Client: What surface of the target does this minibinder cover?

Consultant: It lies along an exposed strand of a bacterial RsmD family RNA methyltransferase and reaches over the neighbouring helix, which is rich in charged side chains. All structures and outcomes here are predictions from assessing computer-modelled interfaces, not measurements.

Client: The target sequence is: MSLRLTTGFCSGMSLQSPAEGTRPTSGKVRSAVMNSLQMRLPGARLLDAFAGSGAVGIEALSRGAALACFVESNAEALKALRVNLSEVERRAKTLSKTPTIRIFAMNAAKALSQQTDASFDILWFDPPYAALPQQWPLLVPELPRITAKGGLLVVESDESGAGYLLQWSEREANDAWTLTKQKAYGKIAVSFFERRGDV

The starting binder, our first baseline, is: SIFDKIGGYMEEIFDDLESAIKAAKEQLKEKLEKGEKAMALVFFSKDTGLYTVVVLDEEGIKQYEPPDSDDKEYKELIKEEVDPN

What does the replacement Thr52His do?

Consultant: It ranks far better and becomes the baseline. Thr52, on the binder's third strand, has no steady contact with the target, whereas histidine rests against Arg82 on the target's helix. The larger, flat ring probably spans a gap that threonine cannot.

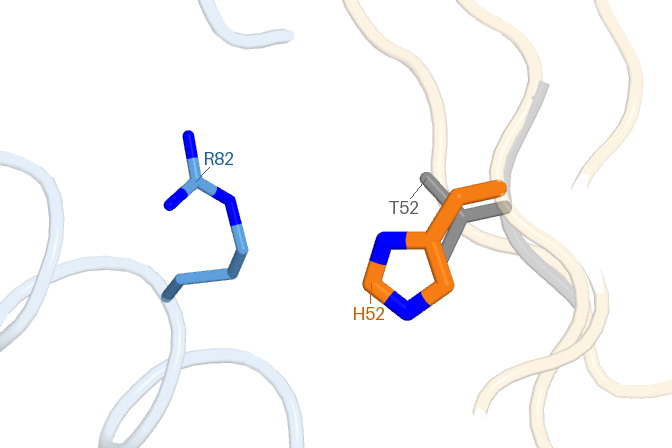
Thr52His beside target Arg82, with the old side chain gray, the new one orange and the target residue blue. In every panel, a dashed line is a polar contact in that particular model; the discussion ignores those that don't recur across predictions.

Client: What about Met10Pro, on the binder's first strand?

Consultant: That candidate ranks far worse, so Met10 stays. Methionine lies against target Phe104, and with proline the binder cannot be placed reliably at all. The flanking binder residues hydrogen-bond to the target's backbone, and proline, with its constrained ring and missing amide hydrogen, probably distorts this paired strand.

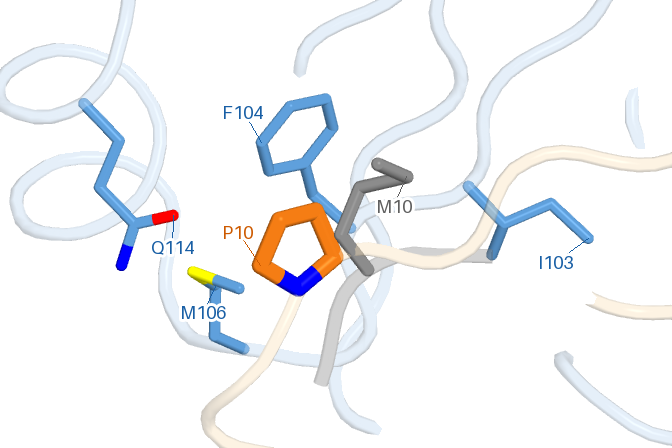
Met10Pro with target Ile103, Phe104, Met106 and Gln114.

Client: How do Glu11Leu and Asp15Glu fare together?

Consultant: They rank about level with the baseline, and the pair is not kept. On the first strand, leucine gives up Glu11's salt bridge to target Arg82 but retains the backbone hydrogen bond and packing with target Ile103. In the following loop, Asp15 sits against target Lys93 and near the like charge of target Glu89, while Glu15 touches target Thr98 instead. Elsewhere, binder Asp4 and Ile13 gain contacts, and binder Leu50 leaves target Ser86. Gains and losses may cancel, but neither replacement is isolated here.

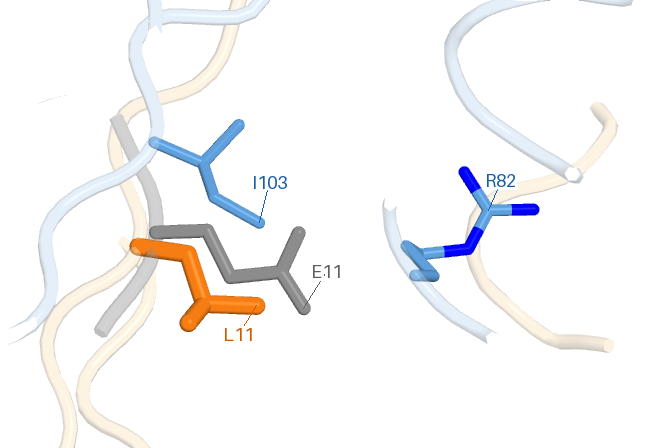
Glu11Leu with target Arg82 and Ile103.

Client: And Phe3Asp, in the binder's opening loop?

Consultant: It ranks worse and is set aside. The phenyl ring leans on target Arg82. Aspartate forms a salt bridge there instead, and the backbone hydrogen bond between binder Gly8 and target Ala105 disappears. An exposed charge pair may be worth less than a ring covering the arginine.

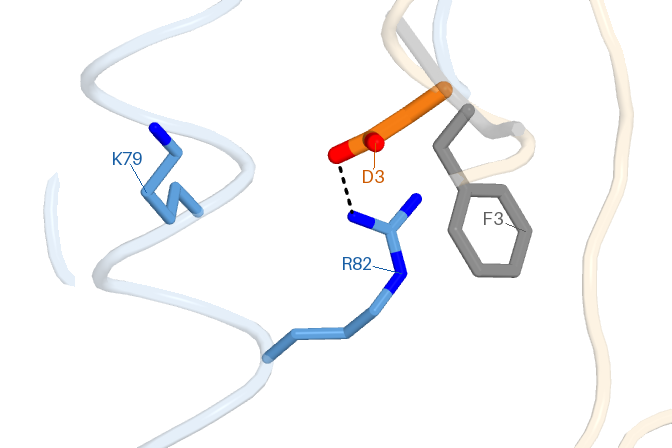
Phe3Asp with target Lys79 and Arg82.

Client: What happens with Gln27Tyr?

Consultant: The candidate ranks better, and Tyr27 joins the baseline. Gln27, on the binder's first helix, makes no lasting target contact, while tyrosine just grazes target Arg102. Binder Ile13 also gains a backbone hydrogen bond with target Ile101 and contact with target Glu89, although binder Glu11 loses its packing against target Arg82. The benefit may come partly from better seating of the strand.

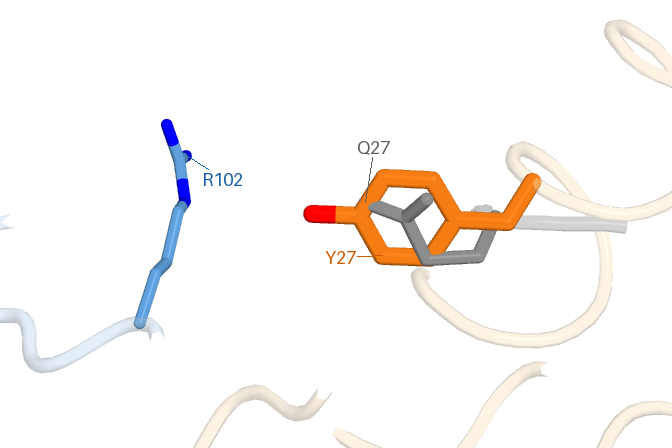
Gln27Tyr with target Arg102.

Client: What about Val82Ile, on the binder's fourth strand?

Consultant: The ranking is essentially unchanged, so valine stays. Neither side chain engages the target steadily, which probably explains why the extra carbon matters so little.

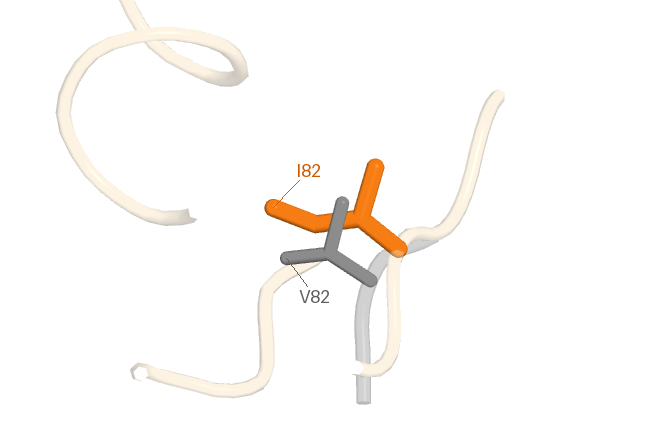
Val82Ile in the binder, with no target residue close enough to draw.

Client: How does Glu11Leu do alone on this baseline?

Consultant: It ranks better and is carried forward. Leucine again keeps the backbone bond and packing with target Ile103, and target Arg82 trades its salt bridge with binder Glu11 for one with binder Asp4. A nonpolar side chain plausibly suits Ile103 better. The earlier paired candidate includes Asp15Glu and lacks Tyr27, so either difference could account for its level result.

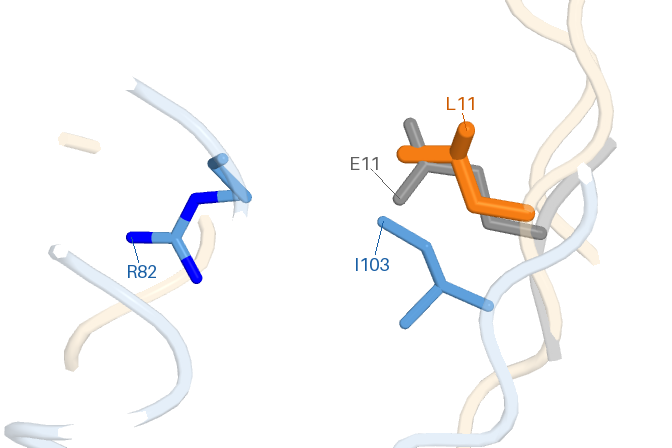
Glu11Leu as a single replacement, with target Arg82 and Ile103.

Client: And Met10Arg?

Consultant: This one ranks worse, leaving the baseline as it is. In place of methionine's contact with target Phe104, arginine forms a salt bridge with target Glu89, and the binder shifts. Binder Asp4 loses target Arg82, and binder Gly8 loses its backbone bond to target Ala105. The new charge seems to draw the binder out of a more favorable position.

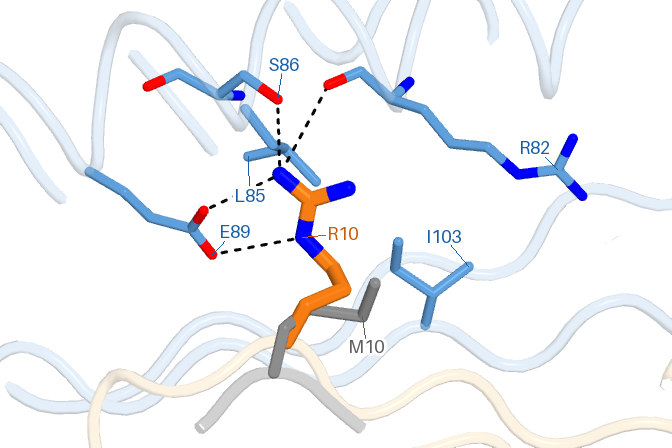
Met10Arg, with the old binder laid onto the new pose, near target Arg82, Leu85, Ser86, Glu89 and Ile103.

Client: What comes of Asp4Glu with Leu50Tyr?

Consultant: The pair ranks worse and is dropped. In the baseline, binder Asp4 pairs with target Arg82, and Leu50, on the third strand, nestles against target Glu89 and Lys93. The candidate sits differently on the target, with its Glu4 brushing Arg102 and its Tyr50 against Met106 and Gln114. Either larger side chain could prompt that rearrangement.

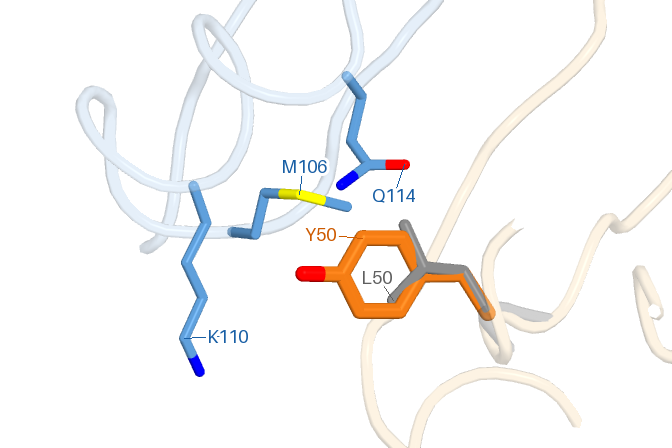
Leu50Tyr, with the old binder laid onto the new pose, near target Met106, Lys110 and Gln114.

Client: How about Gly8Ser, in the loop before the first strand?

Consultant: It ranks about the same, and glycine remains. Glycine's backbone bond with target Ala105 gives way to serine touching target Met106 and hydrogen-bonding to target Lys110. Binder Leu50 gains contact with target Ser86, while binder Asp4 loses its salt bridge. It looks like an even exchange.

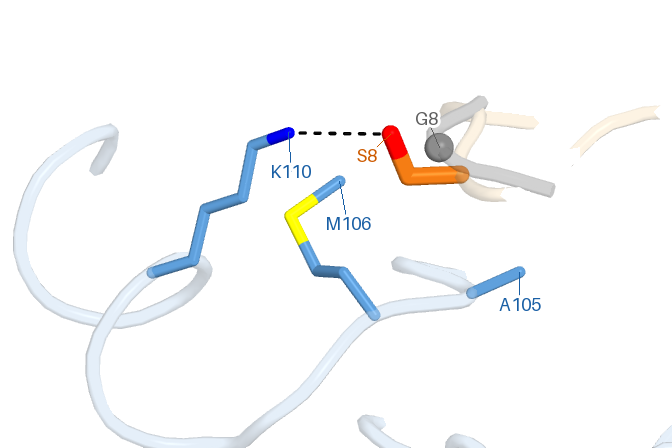
Gly8Ser with target Ala105, Met106 and Lys110.

Client: What does Leu11Tyr do?

Consultant: It ranks far worse, so Leu11 stays. Both residues make the backbone bond and side-chain contact with target Ile103, so the contacts don't explain the drop. A bulky, rigid ring may fit poorly where leucine and glutamate are accommodated.

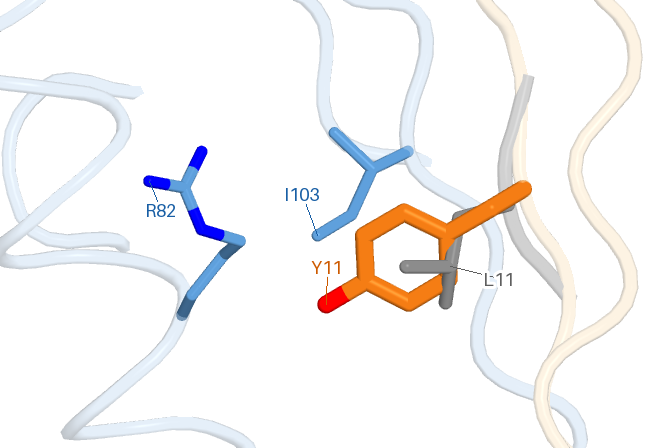
Leu11Tyr with target Arg82 and Ile103.

Client: And Gly49Trp, on the third strand?

Consultant: That ranks worse and is not adopted. Glycine's backbone hydrogen-bonds to target Lys93, whereas tryptophan holds no steady contact. Glycine may permit a backbone shape or close approach that the large side chain prevents.

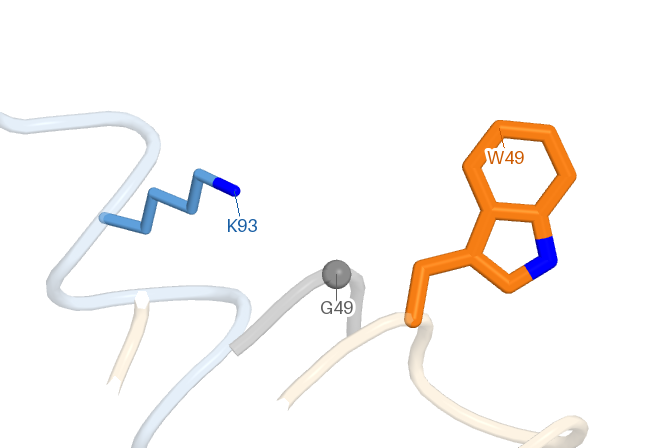
Gly49Trp with target Lys93.

Client: How do Asp15Gln and Leu50Asn do together?

Consultant: They rank better, and both enter the baseline. Asp15 only skims target Thr98, while glutamine hydrogen-bonds to the backbone of target Lys97. Asn50 exchanges leucine's packing against target Glu89 and Lys93 for a hydrogen bond to Glu89, which binder His52 now also rests against. Binder Asp4's salt bridge and binder Gly8's backbone bond are lost. Neutral amides can donate hydrogen bonds and plausibly suit this polar patch, but neither replacement can take the credit alone.

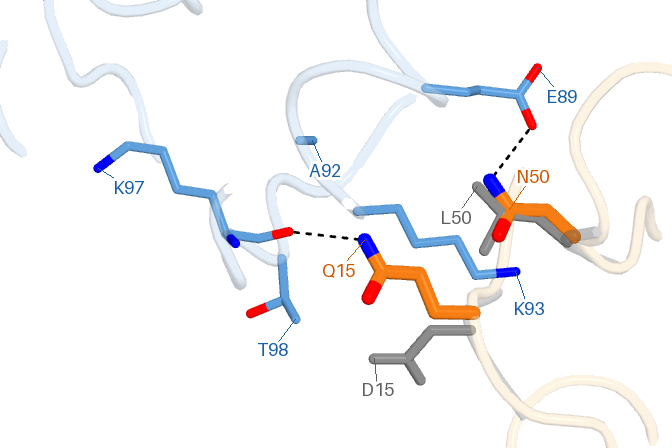
Leu50Asn and Asp15Gln with target Glu89, Ala92, Lys93, Lys97 and Thr98.

Client: What about Asp57Asn, in a binder loop?

Consultant: There is no real change in rank, and aspartate is retained. Its salt bridge with target Lys110 dwindles to a glancing touch with asparagine, while binder Gly8 regains its backbone bond with target Ala105. Either that compensates, or the salt bridge contributes little.

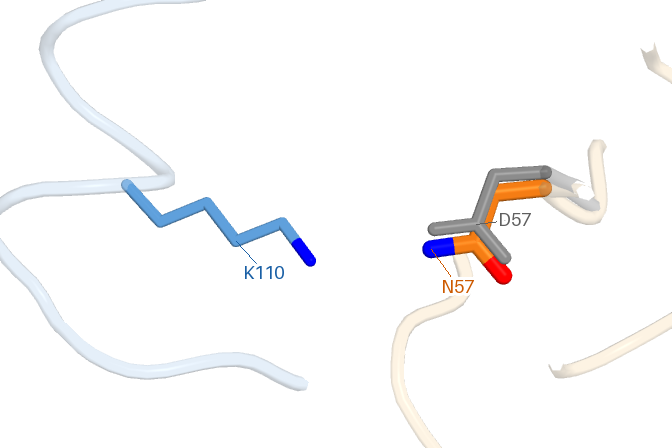
Asp57Asn with target Lys110.

Client: And Met10Gln?

Consultant: It ranks on a par with the baseline, which keeps methionine. Glutamine also lies against target Phe104, though binder Tyr27 loses a hydrogen bond to target Arg102. A flexible, uncharged side chain of similar length seems sufficient here.

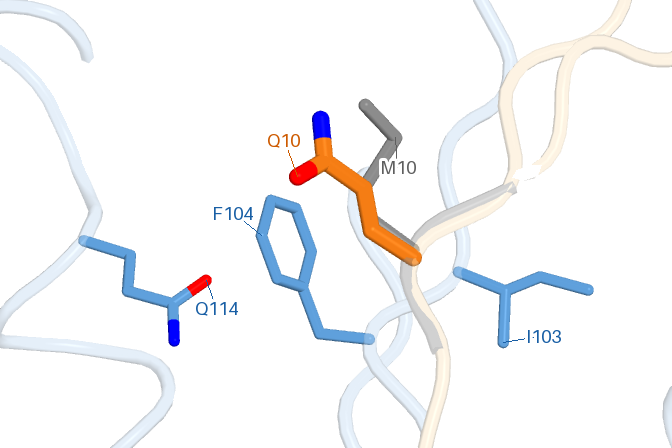
Met10Gln with target Ile103, Phe104 and Gln114.

Client: Which design is best overall?

Consultant: The one carrying Glu11Leu, Asp15Gln, Gln27Tyr, Leu50Asn and Thr52His. It ranks far better than the start, and its interface is predicted with confidence.

Its sequence is: SIFDKIGGYMLEIFQDLESAIKAAKEYLKEKLEKGEKAMALVFFSKDTGNYHVVVLDEEGIKQYEPPDSDDKEYKELIKEEVDPN

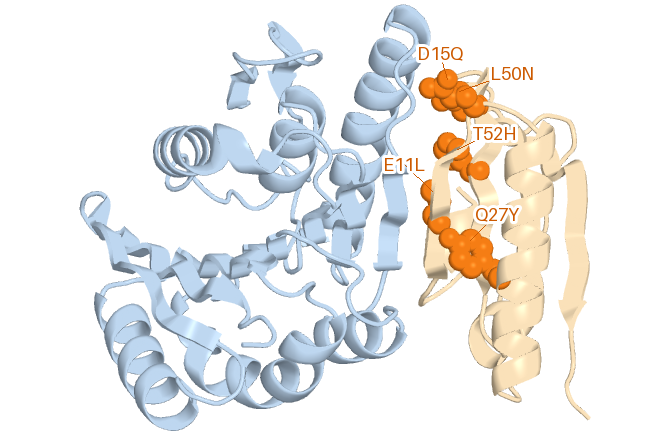
The whole final complex, with the target pale blue, the binder pale orange and side chains that differ from the start as orange spheres.

Client: What does this target want from a binder?

Consultant: The predictions favor an intact strand pairing, with the backbones of binder Tyr9, Leu11 and Ile13 bonded to target Ala105, Ile103 and Ile101. Along that binder strand, they favor leucine at position 11 and methionine or glutamine at position 10, against target Phe104. Nearby, target Arg102 is met by binder Glu12 and Tyr27.

Over the target's helix, they favor binder Phe3 against target Arg82, and histidine at binder position 52, which ends up engaging target Glu89. Glycine suits binder position 49, and neutral amides at 15 and 50 are favored as a pair. Binder positions 8, 57 and 82 tolerate the modest replacements tried.

In the binder, the predictions argue against proline or arginine at 10, tyrosine at 11, tryptophan at 49, aspartate at 3, and Glu4 combined with Tyr50. A new salt bridge is no guarantee of stronger predicted binding, especially when it costs packing or backbone hydrogen bonds.